# Designing a nanobody against the NHR domain of NEURL3

The target was the NHR domain of the human E3 ubiquitin-protein ligase NEURL3.

Target sequence: ALRFHAEAKGAQVRLDTRGCIAHRRTTFHDGIVFSQRPVRLGERVALRVLREESGWCGGLRVGFTRLDPACVSVPSLPPFLCPDLEEQSPTWAAVLPEGCALTGDLVRFWVDRRGCLFAKVNAGCRLLLREGVPVGAPLWAVMDVYGTTKAIELLDP

Starting nanobody, numbered sequentially along the chain: EVQLVESGGGVVQPGGSLRLSCAASGFTFSSVSMYWYRQAAGIERELIASISIRGYTEYVDSVKGRFTISRDNSENTMYLQMNSLRAEDTGLYYCTASSISFSPGKFTFTDYWGQGTLVTVSS

A model of the two together, with the target as the first chain:
Amino acid sequence: ALRFHAEAKGAQVRLDTRGCIAHRRTTFHDGIVFSQRPVRLGERVALRVLREESGWCGGLRVGFTRLDPACVSVPSLPPFLCPDLEEQSPTWAAVLPEGCALTGDLVRFWVDRRGCLFAKVNAGCRLLLREGVPVGAPLWAVMDVYGTTKAIELLDP
Amino acid sequence: EVQLVESGGGVVQPGGSLRLSCAASGFTFSSVSMYWYRQAAGIERELIASISIRGYTEYVDSVKGRFTISRDNSENTMYLQMNSLRAEDTGLYYCTASSISFSPGKFTFTDYWGQGTLVTVSS
Repeated sequence: ALRFHAEAKGAQVRLDTRGCIAHRRTTFHDGIVFSQRPVRLGERVALRVLREESGWCGGLRVGFTRLDPACVSVPSLPPFLCPDLEEQSPTWAAVLPEGCALTGDLVRFWVDRRGCLFAKVNAGCRLLLREGVPVGAPLWAVMDVYGTTKAIELLDP
Repeated sequence: EVQLVESGGGVVQPGGSLRLSCAASGFTFSSVSMYWYRQAAGIERELIASISIRGYTEYVDSVKGRFTISRDNSENTMYLQMNSLRAEDTGLYYCTASSISFSPGKFTFTDYWGQGTLVTVSS
């Protein structure tokens, strides 16, 4: 099963002892987290939104990166996955549509063999979030516990 | 040597305006994201505005609609136009930049910070 990488994380992120829950402390930013291992092509990354925080615009961002978190030096991760980490590194991510990523929502995201990033929220329709993800080398899941999204939990598939 | 030098701070009445500038040198300005942070007395620095390499902007909700971040890559300068200033906007305003460097087996992110410019909103 996927866990969050224990060390390569935004400055505002606190993880539980198992590495399954990430929550953002006080700011709307600095919430970037990575999976502890590469995903397989088509592997569904499943998470549940545990908490929201009102007063912000926009929430959870999800995607994939070529950055191996074991090779990332902290504390300098940028404040935002979108657009900052994307523009600075080989990273492909998207903001979920408005009305998604509410407390209790089940979010699954994955990349297929064509390099398309999809998400599915609860029992809803599959959403195409991005194209052009290169799939010939390892990718890690990357997420941003951003804005209205205050805490997320990685689930077993 | 990377330098970020803020200017334009001062004393202003509530409802007034100021324009902050950040002159940057020592790196390729067009290749980094730039940020304004604010620090009021007794609290942690807070990110208030950002502008990406491609010009996308983000703001903390408390300044959205009142502050505008911009950049001029030809002059290596970032700006913060601050309108409708309030007492709670008082603080030290920092210009910052974030860069990534690559070395064998490692990706290093580095933050650069200016010295800050003081903005005081009082009647």

All structures and binding outcomes here were computed, and none has been checked by experiment.

Trial 1. F107L changed a residue in the binder's CDR3 loop that lay against target L67, C71 and V72 and made backbone-to-backbone hydrogen bonds with C71 and S73. Carrying this replacement, the modelled complex appeared far less stable than that of the starting design, which remained the template, the best design so far. The variant could not be placed reliably on the target. Leucine probably fitted this largely nonpolar patch less well than the broad phenylalanine ring.

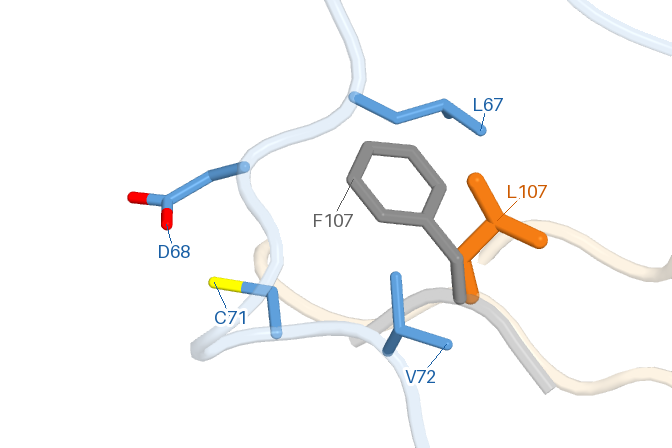
F107L is shown with the old side chain in gray, the new one in orange, and target L67, D68, C71 and V72 in blue. Dashes in these pictures mark polar contacts in a single prediction; the discussion ignores those that don't recur across predictions.

Trial 2. S52R/S98K replaced two binder serines. In CDR2, S52 rested on target P83 and hydrogen-bonded to E87, while S98 in CDR3 only grazed target S76, P78 and Q88. Under the pair, the interface was predicted to become much weaker, and neither replacement was kept. No dependable binding arrangement emerged. Long, positively charged side chains may have crowded the interface, though their separate effects were unknown.

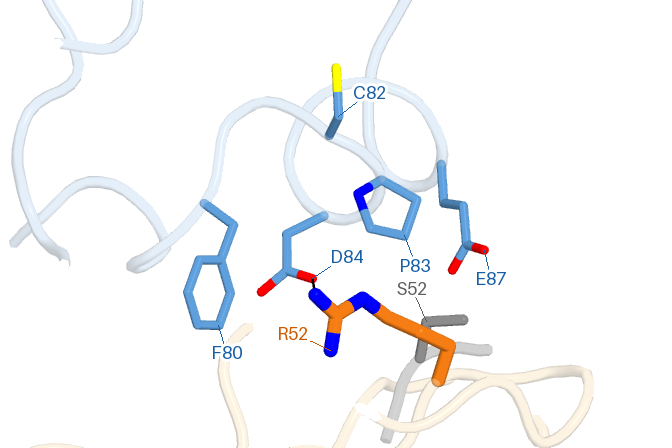
S52R is shown with target F80, C82, P83, D84 and E87.

Trial 3. E58I/K106R altered the binder's CDR2 and CDR3. E58 had leaned on target F80 and hydrogen-bonded to Y146, and K106 had brushed target C71 and S73. Predicted affinity afterwards stood above that of the template, so this variant took its place. I58 gave up the hydrogen bond but touched both target F28 and F80, while R106 hydrogen-bonded to target S73. A hydrophobic side chain plausibly suited those aromatic rings better than a carboxylate, but either replacement could have supplied the gain.

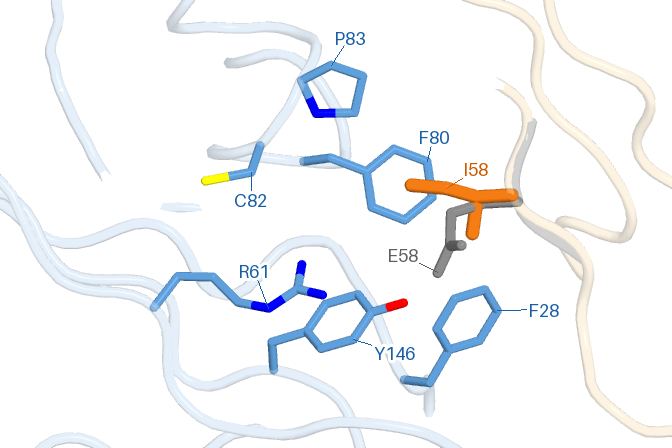
E58I is shown with target F28, R61, F80, C82, P83 and Y146.

Trial 4. S52G/F107N removed the binder's hydroxyl beside target P83 and E87, and its ring against target L67, C71 and V72. Modelling suggested that the binder lost affinity, and the template stayed. G52 scarcely reached target E87. N107 preserved the backbone bonds to target C71 and S73, but of the ring's partners it held only L67. Binder R54 also lost a backbone bond to target E87. Contacts gained elsewhere apparently could not offset the losses from one or both replacements.

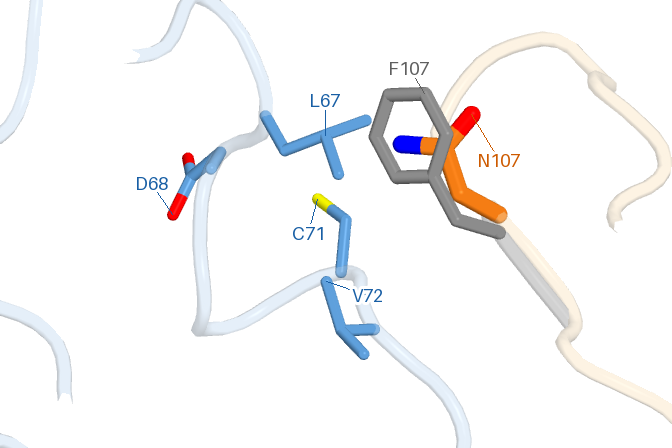
F107N appears beside target L67, D68, C71 and V72.

Trial 5. S33H replaced a binder CDR1 serine that hydrogen-bonded to target D84 and Q88. With histidine swapped in, the nanobody was predicted to bind much like the template, which was retained. H33 lay against target D84 and E87 and hydrogen-bonded to the latter. Binder R54 gained a salt bridge to that glutamate, but both it and binder I53 lost their backbone bonds there. This looked like an even trade of polar contacts.

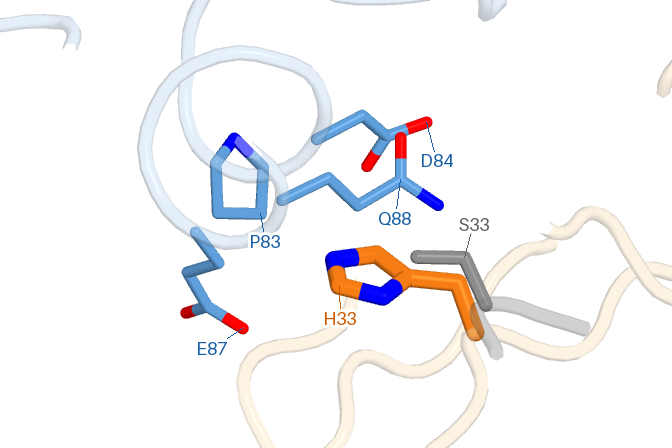
S33H is shown with target P83, D84, E87 and Q88.

Trial 6. S98V put a branched, nonpolar side chain in the binder's CDR3, where serine had only skimmed target P78 and Q88. Carrying it, the modelled complex appeared about as stable as before, and valine was not adopted. V98 settled against target P78, but binder F107 lost its backbone bonds to target C71 and S73. Along with other local shifts, these changes may have cancelled out.

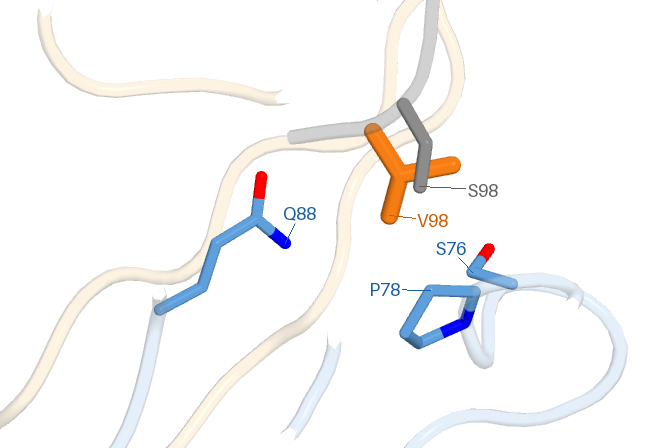
S98V appears with target S76, P78 and Q88.

Trial 7. R54G/F107Y changed binder R54 in CDR2, which lay along target E87 and bonded to it through the backbone, and added a hydroxyl to the ring facing target L67, C71 and V72. Under these replacements, the predicted interface became much weaker, and both were dropped. The nanobody sat differently on the target, with G54 making no lasting contact. Y107 touched target L67, V72, Q88 and S89 and hydrogen-bonded to the backbones of S73 and Q88. Either the flexible glycine or the added hydroxyl might have unsettled the original arrangement.

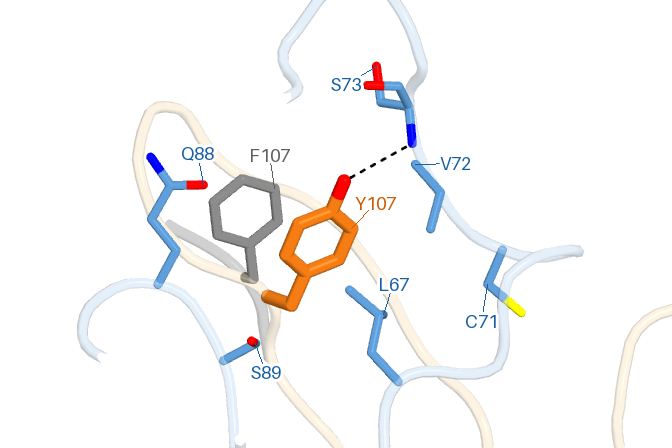
F107Y is shown with target L67, C71, V72, S73, Q88 and S89, the old binder superimposed on the variant.

Trial 8. F109W enlarged a binder CDR3 ring that nestled among target V72, S76, L77, P78 and L85. Computed affinity after the replacement stood above that of the template, and W109 was carried forward. Tryptophan kept all those neighbours except V72 and added a hydrogen bond to target Q88, although binder F107 also lost touch with target V72. The indole probably suited this site by offering a wider nonpolar face together with a hydrogen-bond donor.

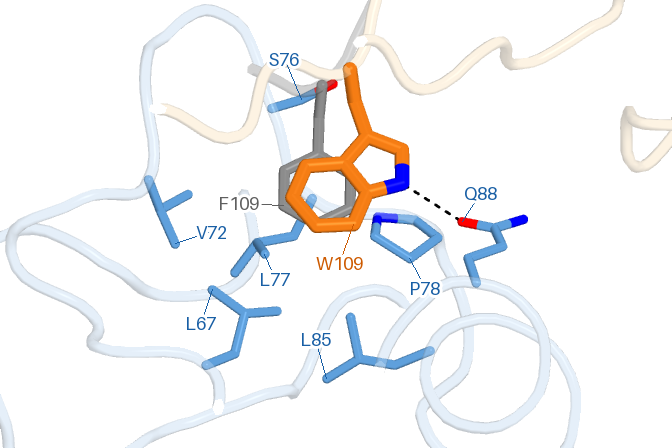
F109W is shown among target L67, V72, S76, L77, P78, L85 and Q88.

Trial 9. F107Y was made alone on the new template, where binder F107 touched target L67 and C71 and paired with the backbone of C71 and S73. Modelling suggested a large loss of affinity, so phenylalanine stayed. The variant's position was too uncertain for its contacts to explain the result. The extra hydroxyl may have been hard to accommodate in this version of CDR3.

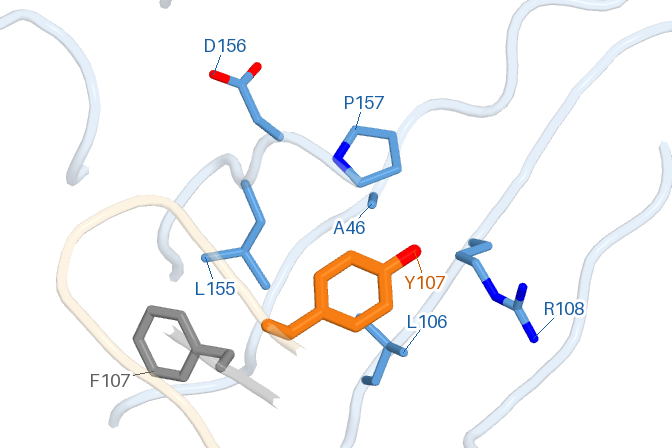
F107Y is shown with target A46, L106, R108, L155, D156 and P157, the old binder superimposed on the variant.

Trial 10. R54L removed a positive charge from the binder's CDR2, where arginine lay against target E87 and made a backbone hydrogen bond to it. With leucine swapped in, predicted binding ended up about the same, and the template was unchanged. L54 reproduced both interactions. This suggested that the position relied on its backbone and the nonpolar part of its side chain more than on charge.

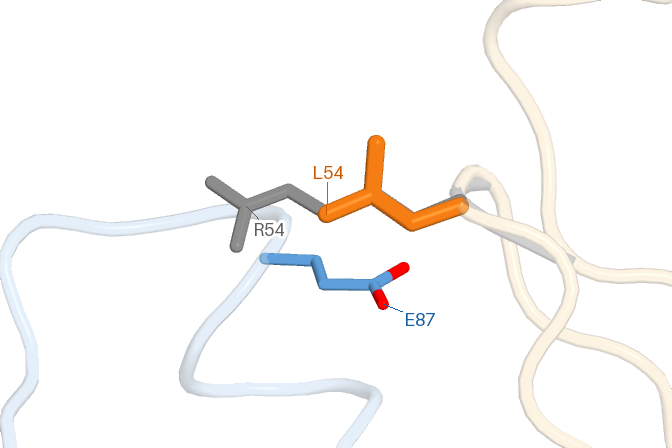
R54L appears beside target E87.

Trial 11. S52H/Y59L changed two binder CDR2 residues, the serine that met target P83 and E87 and a tyrosine in only glancing contact with target F28. Carrying both, the modelled complex appeared far less stable, and the pair was discarded. No trustworthy placement was found for the binder. A ring may have been too bulky at position 52, although a contribution from Y59L could not be excluded.

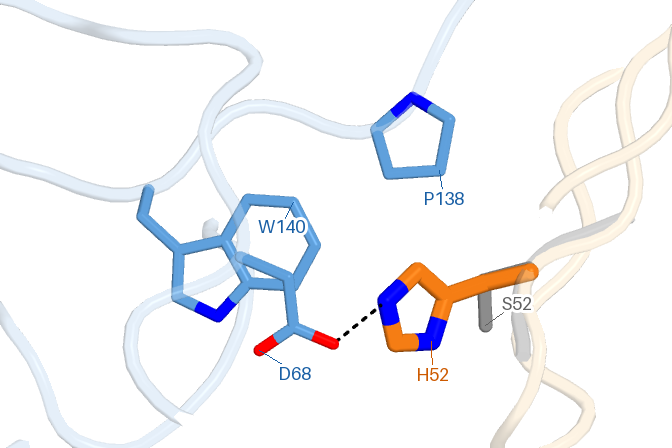
S52H is shown with target D68, P138 and W140, the old binder superimposed on the variant.

Trial 12. I58P replaced the binder isoleucine that by now spanned target F28, F80 and P83. Under this replacement, the interface was predicted to become much weaker, so isoleucine remained. P58 reached only target F80. Elsewhere, binder S52 slipped off target P83, and binder W109 lost its bond to target Q88. Proline likely covered too little of the aromatic patch, and its constrained backbone may have disturbed the surrounding structure.

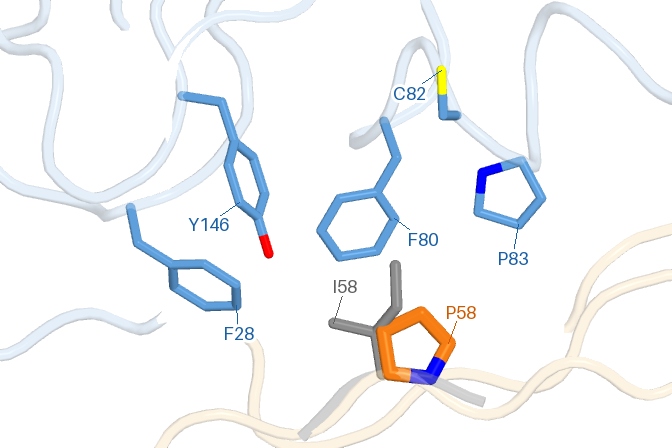
I58P is shown with target F28, F80, C82, P83 and Y146.

Trial 13. I58A/R106K shortened the same binder side chain over target F28, F80 and P83, and restored lysine where arginine had hydrogen-bonded to target S73. Predicted affinity stood far below that of the template, which was kept. A58 hardly reached target F80, and K106 made only faint contact with target C71 and S73. Lost hydrophobic coverage at position 58 would fit the proline result, but the missing arginine bond could also have mattered.

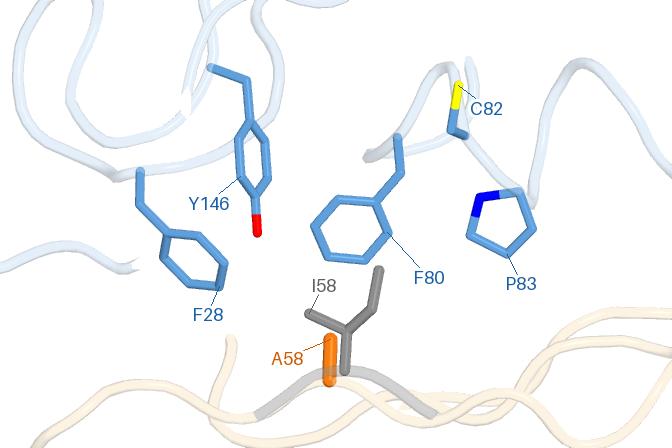
I58A appears with target F28, F80, C82, P83 and Y146.

Trial 14. S52Y placed a large aromatic residue where the binder's serine touched target P83 and hydrogen-bonded to E87. Modelling suggested that the binder lost a great deal of affinity, and serine stayed. The nanobody adopted a different placement, with Y52 against target C100 and V121 and bonded to the latter's backbone. This single replacement supported the inference that the original site had little room at position 52.

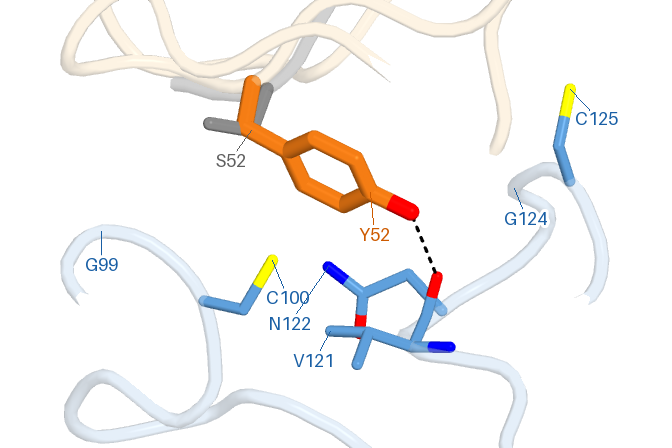
S52Y is shown with target G99, C100, V121, N122, G124 and C125, the old binder superimposed on the variant.

Trial 15. S98G removed a binder CDR3 side chain that had no persistent target contact in this template. With glycine swapped in, the nanobody ended up a much stronger predicted binder and became the template. Binder G98 and I100 both gained backbone hydrogen bonds to target Q88, while W109 gave up its bond to that residue and its contact with target L85. Binder Y35 also reached target F80, and binder I53 met target Q88. Glycine's small size and flexibility probably let the loop backbone approach Q88 in a way that serine and valine had not.

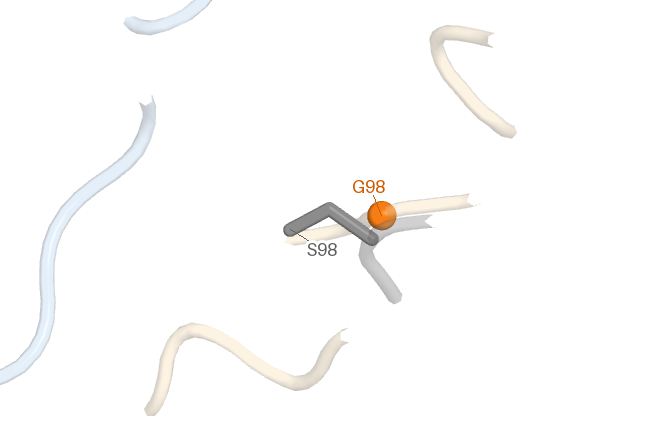
S98G is shown with no target residue near enough to be drawn.

Trial 16. F107Y was made on the glycine-bearing template, where binder F107 touched target L67, P69, C71 and V72 and paired with the backbone of C71 and S73. Carrying tyrosine, the modelled complex appeared about as stable as the template's, and F107 was retained. Y107 kept those interactions apart from the P69 contact and added a backbone hydrogen bond to target S73. Since only S98G distinguished this variant from that of trial 9, the glycine may have given the loop freedom to accommodate the hydroxyl.

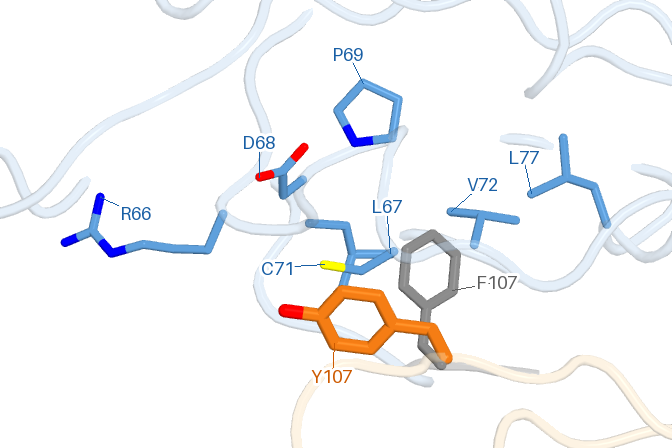
F107Y is shown with target R66, L67, D68, P69, C71, V72 and L77.

The best design overall came from trial 15. It carried E58I/S98G/K106R/F109W and was predicted to bind far more strongly than the starting nanobody, with a confidently modelled interface.

Final sequence: EVQLVESGGGVVQPGGSLRLSCAASGFTFSSVSMYWYRQAAGIERELIASISIRGYTIYVDSVKGRFTISRDNSENTMYLQMNSLRAEDTGLYYCTAGSISFSPGRFTWTDYWGQGTLVTVSS

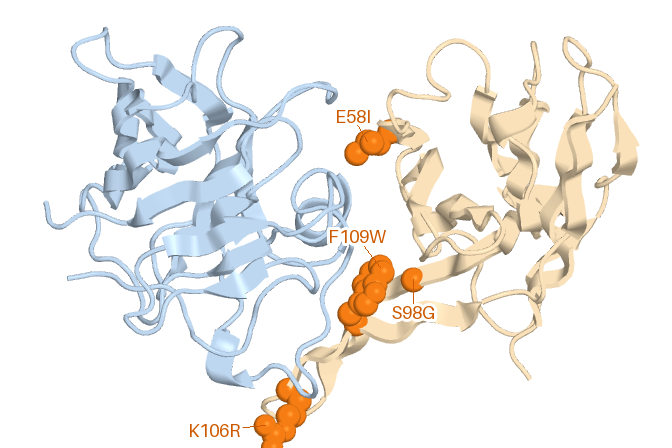
The whole final complex is shown with the target in pale blue, the binder in pale orange and the side chains that differ from the start as orange spheres.

For this target, the predictions favored covering its nonpolar patches with substantial hydrophobic side chains. That meant isoleucine at binder position 58 against target F28 and F80, tryptophan at 109 along target S76 to P79, and phenylalanine at 107 against target L67, P69, C71 and V72, with its backbone paired to C71 and S73. Arginine at 106, beside target S73, accompanied a predicted gain but was never tested alone. Binder Y35, L47, Y56, V60 and D61 also lined the interface and were never varied.

Around target E87 and Q88, the predictions favored small residues and hydrogen bonds, with serine at binder position 52 and glycine at 98. Position 54 accepted leucine and position 33 accepted histidine, both without clear benefit. The choices to avoid were bulky residues at 52, proline at 58 and leucine at 107. Alanine at 58, glycine at 52 or 54, lysine at 98, leucine at 59 and asparagine at 107 were also suspect, though each was tried only in a pair. Tyrosine at 107 was tolerated only with glycine at 98, and even then it offered no predicted advantage over phenylalanine.